# Side-chain recognition between a minibinder and a peroxiredoxin

The target is a peroxiredoxin from the Terrabacteria group: MTGSQLPPDLPVPEDDGAAAHLPGTAVPPVELRATDGATVRLDALGPDRTVIYAYPLTARPGTEPPDGWDSIPGARGCTPEACGFRDHHQDLRAAGAVDVFGLSSQDVDYQREVVERLHLPFRMLSDPTHSLAGALGLPTFDAGGLTLYKRLTLIIRDGVVEHAFYPVFPPDQHAHQVLTWLRGQRT

The starting binder is an 88-residue, three-helix minibinder: SLWLKYADEQIAFGEENDEFLEEKIRELKEKIARAGGAERARLERKLAHKQRKLATSEELMRELRRYRGEGNIPQIKERIRQLQLLNN

Co-folded model of the target and the binder:
């Protein structure tokens, strides 16, 4: 009988500079469908801080991940990242995040199942055509015939990208990283 | 507590996922029986990877069920975290 085998360390993503242009960038007039059925206009989020965390692909029960998934830096961890934002949601709001969105290239129906199954108190934005990536220059990668968002988080305030977290690691601690940043504002 | 609910949901998810892994392992064994050369070696590496994943999942699931029964919230949280990382 083999002893307990802990999951291997996640491959660590390197900072390739893909987010360096984002702070100070005006948010473009991109509209995305949200998991509650709304259309969200990203240049019209208002003056307060909104958190948008981009992620690659959340697992579903009984589905096989793309080939080589476990070896791609930054690909694993969508579920624990989402659960982190769920568990810190009240604290994030108290720290000034008036809204939190997950962002990925899956369709709304796929994302809605994740929201329901994981009991997420926030909405997902669906971007199957990568329109936000095109408009803001957000990084993506290919796996298994899919083009997926690299893990990256935007803080948007008053129509401008105020801050970007990239690379995001580890994914299960990321919501706390965002909370710490929000609490520390006035730097 | 909310974490007891999350444990029950993770156990259900893990049971379905382990059944899926068992099916994929069975399919790989059938493909390996028909394969030779480099293709067989590639399939054997895939099989070994899935077998390690299943074994890790089964151990974590046994521990999660135990701690769920004890109501040990810190250990429940840790096992859910490890299973989520393993399966995503």

The site consists of target loops and neighbouring helices. Binder helix 1 runs from target R86 and H119 to the P61–E64 loop, and helix 2 meets target S4, Q5, E64 and D70. Helix 3 and the tail lie against target P7, L10, the R76–P80 segment and D172.

Every structure and binding outcome here is computed rather than measured. Each mutant is made from the parent, the best design up to that point, and compared with it.

## 1. K5->N + R52->K

Binder K5, in helix 1, grazes target H119, and R52, in helix 2, grazes target Q5. Our model suggests that the pair of substitutions hinders recognition, so the parent stays.

Neither new residue holds a lasting contact. Binder N17 gains contacts with target P61 and G62, but F13, Q82 and Q84 lose theirs with target R60, P7 and P80, respectively. These scattered losses may explain the decline, which cannot be assigned to either substitution alone.

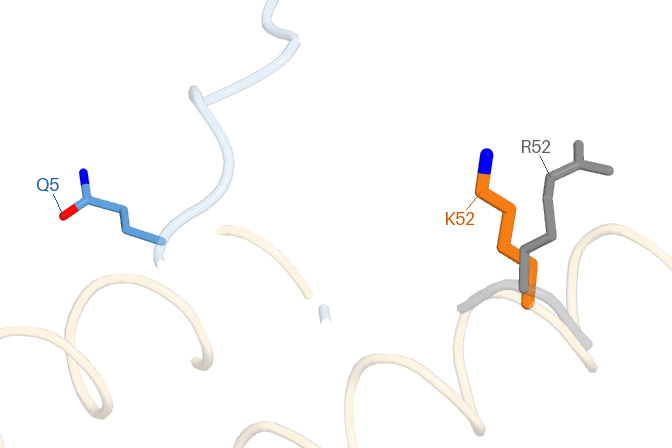
R52->K beside target Q5, with the old side chain gray, the new one orange and the target blue. In every panel, a dashed line is a polar contact in that particular model; the description keeps to bonds found in a majority of the models.

## 2. E9->S

Binder E9, in helix 1, lies against target H119 and hydrogen-bonds to it. With serine, predicted affinity falls far below the parent's.

No reliable bound arrangement emerges. Serine is probably too short to reach the histidine, and it also lacks glutamate's charge.

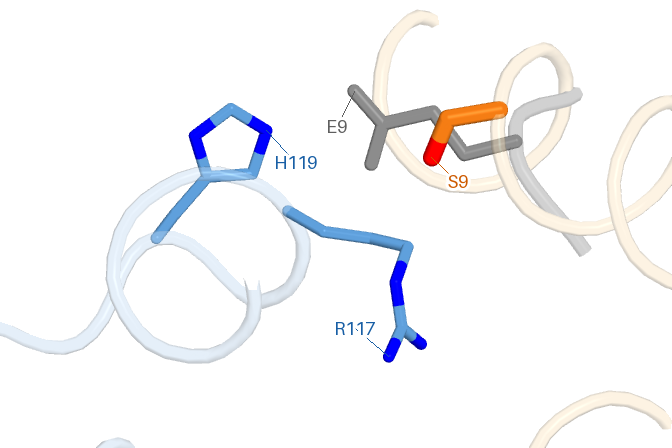
E9->S with target R117 and H119.

## 3. E16->L + K24->Y

In binder helix 1, E16 rests on target P61 and K24 brushes target E64. Together, the substitutions are predicted to make the binder much less potent.

The complex is too uncertain for its contacts to supply a reason. The lost carboxylate, the added aromatic bulk or both could be responsible.

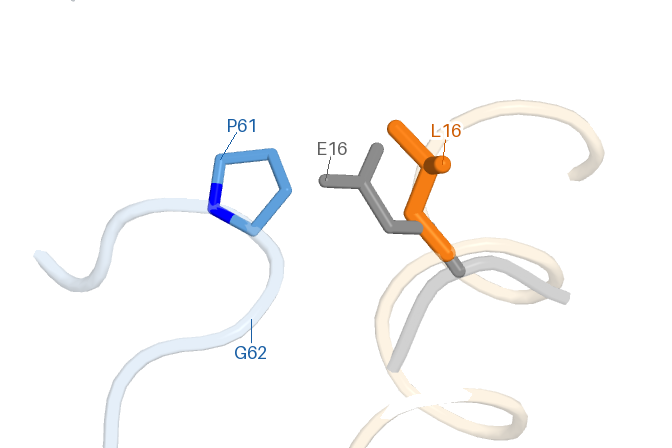
E16->L with target P61 and G62.

## 4. Y6->I

Binder Y6, in helix 1, sits against target R86 and H119 and hydrogen-bonds to the arginine. Our model suggests that isoleucine severely hinders recognition.

The mutant cannot be placed on the target with confidence. A branched aliphatic side chain presumably replaces neither the flat ring nor its hydroxyl.

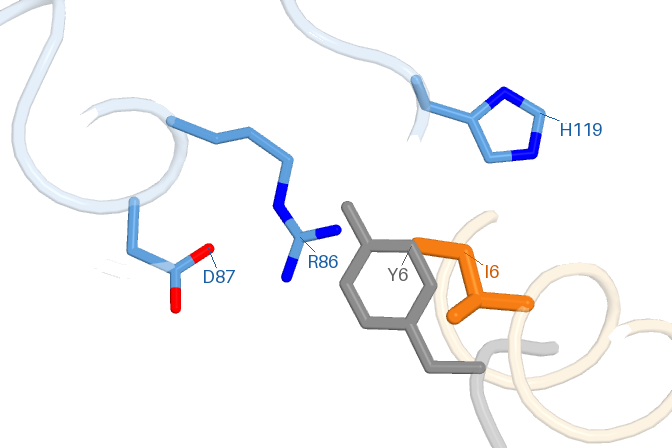
Y6->I with target R86, D87 and H119.

## 5. E78->I

Binder E78, in helix 3, has no persistent contact with the target. Predicted affinity improves with isoleucine, and this mutant becomes the parent.

I78 makes no persistent contact either, so the contacts do not explain the gain. An indirect effect of removing the charge is one possibility.

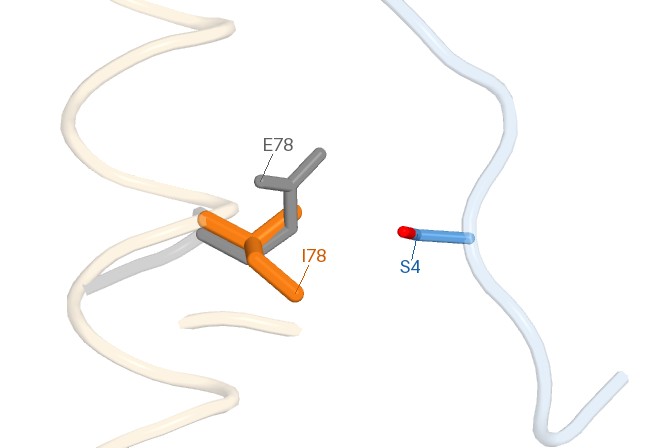
E78->I with target S4.

## 6. E63->F

In the new parent, binder E63 in helix 2 touches target S4. Phenylalanine is expected to make the binder less potent and is not kept.

The ring finds no regular partner. Binder F13 gains contact with target R117, but Y6 loses its hydrogen bond to target R86 and K24 leaves target E64. The cost may come from a shift in how helix 1 sits.

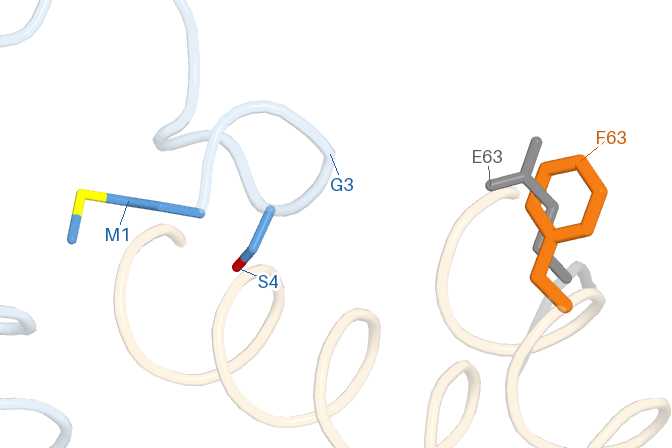
E63->F with target M1, G3 and S4.

## 7. L85->Y

Binder L85, in helix 3, lies against target L10 and P80, while its backbone hydrogen-bonds to target R76. Our model suggests that tyrosine enhances recognition, and Y85 joins I78 in the parent.

Y85 keeps target L10 and P80 and extends to L6, P7, G77, P171 and D172, hydrogen-bonding to both the backbone and side chain of D172. Binder F13 also gains contact with target R117. Tyrosine seems suited to a largely nonpolar pocket with a polar rim: the ring fills space and the hydroxyl finds partners.

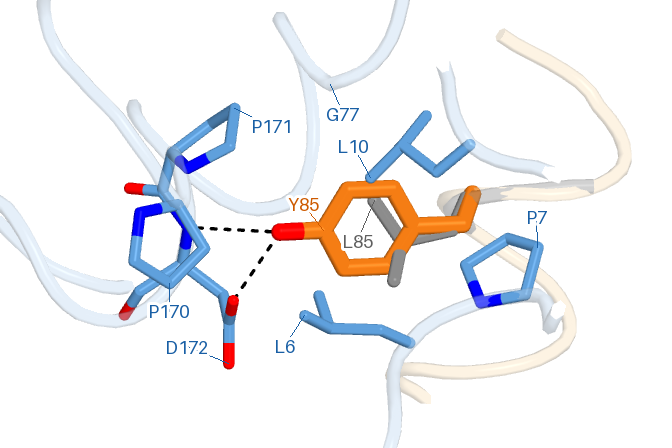
L85->Y with target L6, P7, L10, G77, P170, P171 and D172.

## 8. E9->Q

Binder E9 both leans on and hydrogen-bonds to target H119. With glutamine, predicted affinity diminishes, so glutamate stays.

Q9 keeps the hydrogen bond but loses the packing. Since the two side chains are similar in length, reach alone appears insufficient, and the negative charge may matter too.

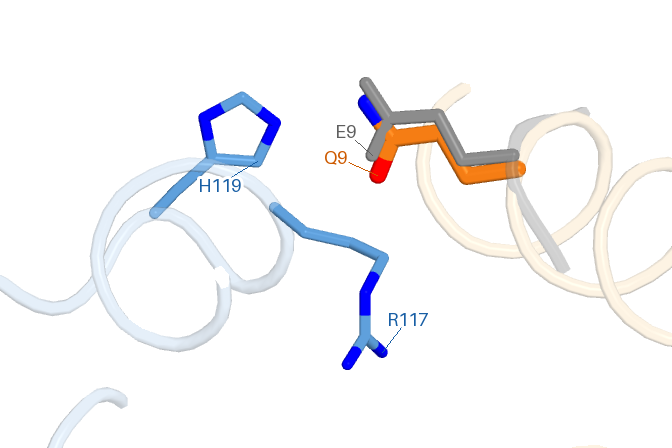
E9->Q with target R117 and H119.

## 9. F13->Y

Binder F13, in helix 1, contacts target P61 and R117. Tyrosine is predicted to leave the binder about equally potent, and the parent is unchanged.

Y13 stays on target P61 and trades R117 for R60, plausibly an even exchange.

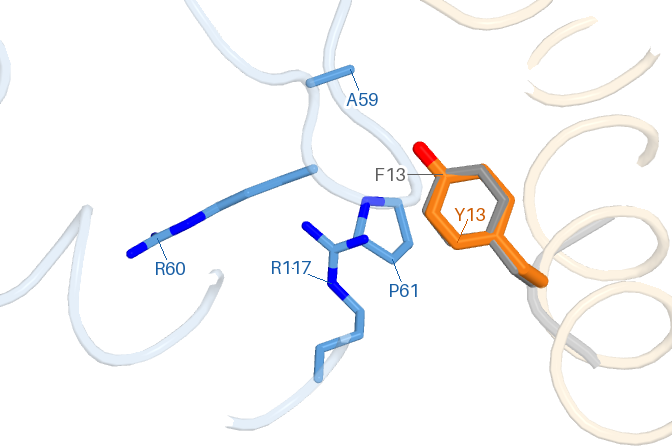
F13->Y with target A59, R60, P61 and R117.

## 10. E16->D

Binder E16 rests on target P61. Our model suggests that shortening it to aspartate has little effect on recognition, and E16 stays.

D16 no longer holds the proline, so that contact looks dispensable. Its loss alone is therefore unlikely to explain mutant 3.

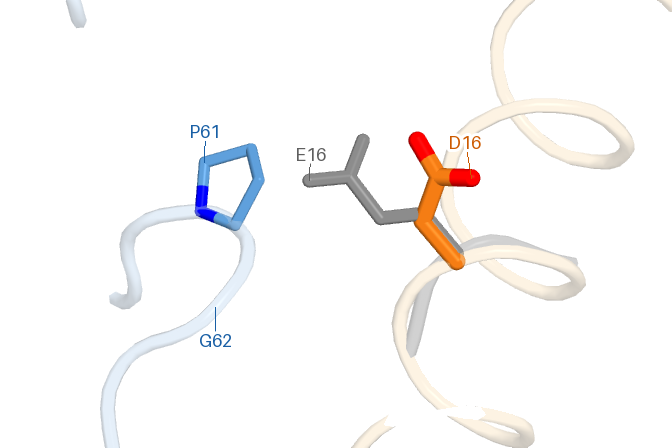
E16->D with target P61 and G62.

## 11. Y85->K

Binder Y85 fills the target's leucine- and proline-lined pocket and bonds to target D172. With lysine, predicted affinity drops sharply.

No dependable binding geometry remains. Lysine could in principle pair with the aspartate, but a flexible, charged chain is probably a poor substitute for a ring between nonpolar walls.

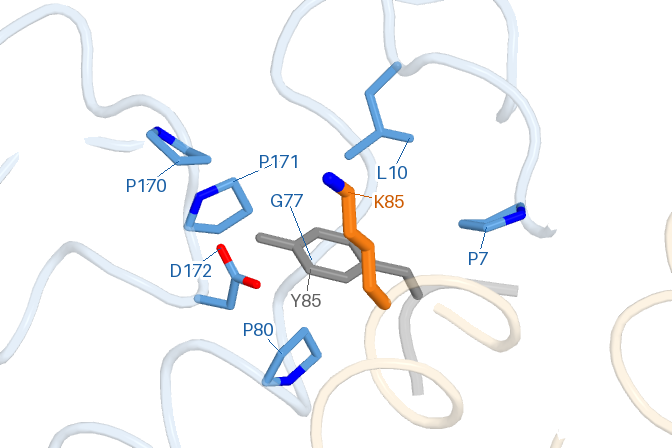
Y85->K with target P7, L10, G77, P80, P170, P171 and D172.

## 12. Y6->L + I78->Q

Binder Y6 engages target R86 and H119, while I78 just brushes target Q5 in this parent. The pair is expected to make the binder less potent and is not carried forward.

The new leucine only skims target R86 and H119, without the hydrogen bond, and Q78 bonds to the backbone of target G3. Losing the tyrosine is a plausible cause, given mutant 4, although the two effects are not separated here.

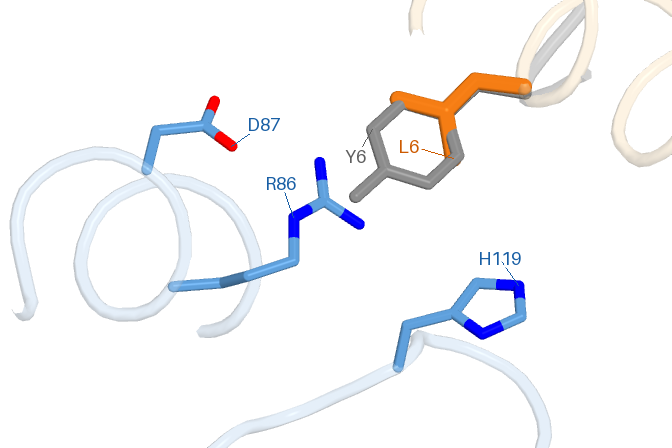
Y6->L with target R86, D87 and H119.

## 13. F13->D

Binder F13 lies against target P61 and R117. Our model suggests that aspartate leaves recognition much as it is, and the parent stands.

D13 still touches target P61. Binder E16 gains contact with target G62, and N17 hydrogen-bonds to that glycine's backbone, perhaps compensating. An aromatic ring appears unnecessary here.

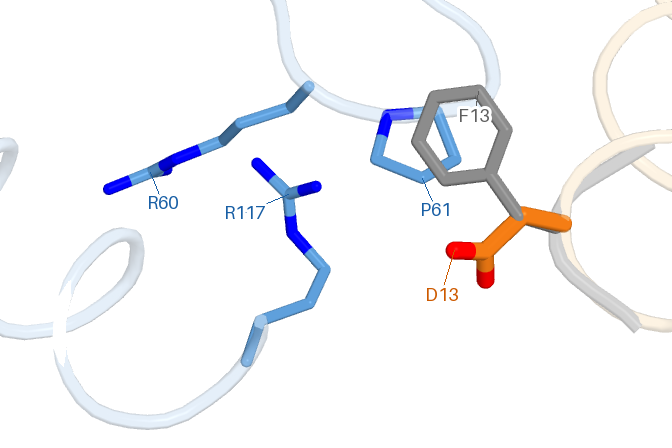
F13->D with target R60, P61 and R117.

## 14. Y85->T

Binder Y85 spans the pocket from target L6 to D172. With threonine, predicted affinity is greatly diminished.

T85 touches target L6 and P7, and its backbone bonds to target R76, but the rest of the pocket, including D172, is lost. A hydroxyl apparently achieves little without the ring's bulk and reach.

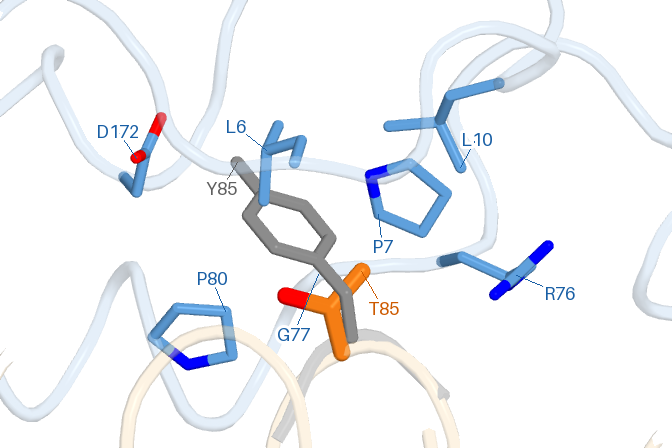
Y85->T with target L6, P7, L10, R76, G77, P80 and D172.

## 15. F13->I + N88->S

Binder F13 contacts target P61 and R117. N88, at the binder's C terminus, lies against target T58 and A59 and hydrogen-bonds to the target backbone at L57, A59 and G77. The pair is predicted to make the binder more potent, and both substitutions enter the parent.

I13 keeps target P61, while S88 bonds to the backbone of target G77 and, through its own backbone, to target R76. Binder N17 gains a hydrogen bond to target G62, and the Y85 backbone gains one to target R76, though binder K53 loses its salt bridge with target D70. A smaller terminal residue may seat the tail better, but neither substitution can be credited alone.

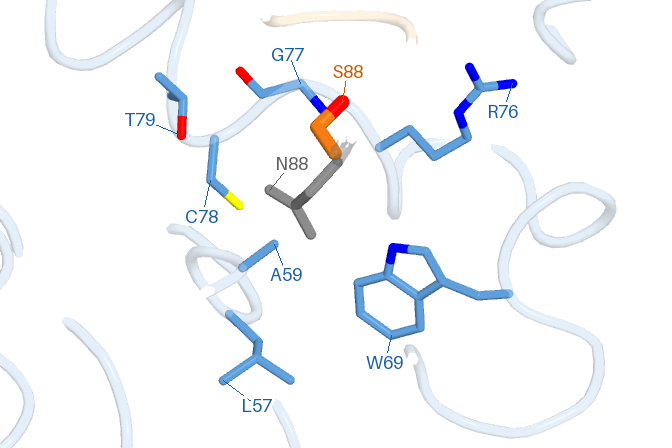
N88->S with target L57, A59, W69 and R76–T79.

## 16. W3->N

Binder W3, early in helix 1, leans on target D87. Our model suggests that asparagine scarcely affects recognition, and W3 stays.

N3 makes no sustained contact, which implies that the ring's contact with the aspartate contributes little.

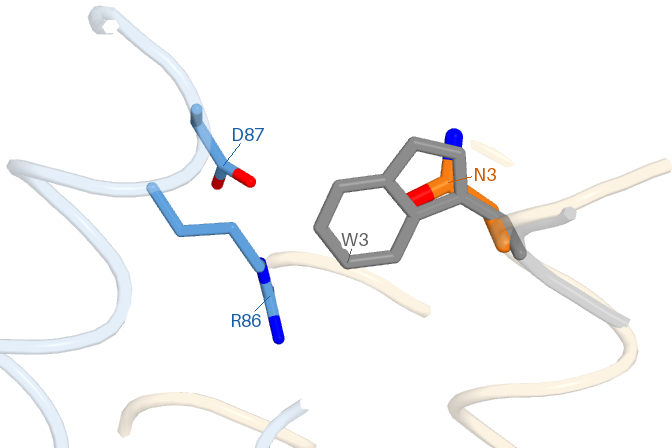
W3->N with target R86 and D87.

## 17. R81->K

Binder R81, in helix 3, touches target Q5, P80 and D172 and forms a salt bridge with target D87, close to the like charge of target R86. With lysine, predicted affinity is roughly retained, and the parent stays.

K81 contacts target D172 and forms a salt bridge there instead. Relief from repulsion may offset the lost packing.

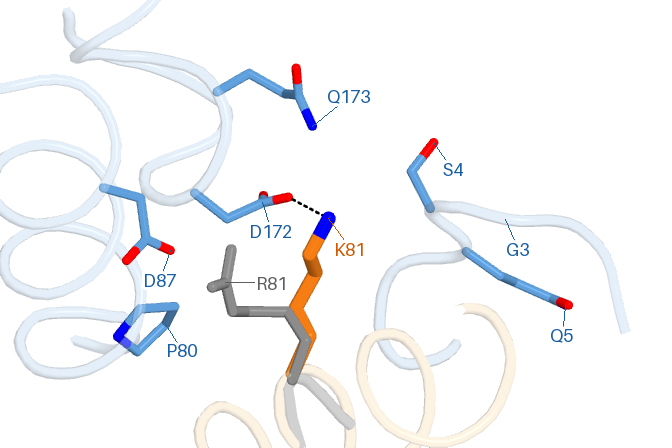
R81->K with target residues including Q5, P80, D87 and D172.

## What the target favors

The best design is mutant 15, which carries F13->I + E78->I + L85->Y + N88->S. It has a confidently modelled interface and is predicted to bind far better than the starting binder.

Its sequence is: SLWLKYADEQIAIGEENDEFLEEKIRELKEKIARAGGAERARLERKLAHKQRKLATSEELMRELRRYRGEGNIPQIKIRIRQLQYLNS

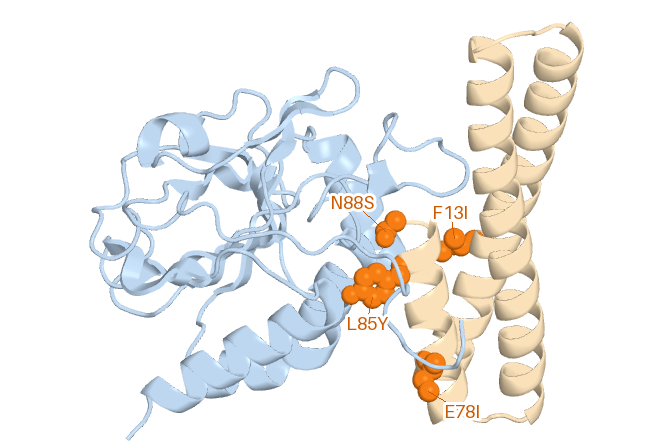
The final complex, with the target pale blue, the binder pale orange and side chains that differ from the start as orange spheres.

The predictions favor two anchoring regions. In binder helix 3, tyrosine at 85 fills the nonpolar pocket and reaches target D172, outperforming leucine. In helix 1, tyrosine at 6 and glutamate at 9 hold the patch formed by target R86 and H119. Isoleucine at 78 is also favored, for no evident contact reason, as is isoleucine at 13 together with serine at 88.

Other binder positions look more permissive: 13 accepts tyrosine or aspartate, 16 either acid, 81 either arginine or lysine, and 3 asparagine.

The predictions argue most strongly against lysine or threonine at 85, isoleucine at 6, serine at 9 and E16->L + K24->Y. They also disfavor glutamine at 9 and phenylalanine at 63, as well as K5->N + R52->K and Y6->L + I78->Q. At the anchors, the favored side chains combine close packing with a polar group that reaches its partner.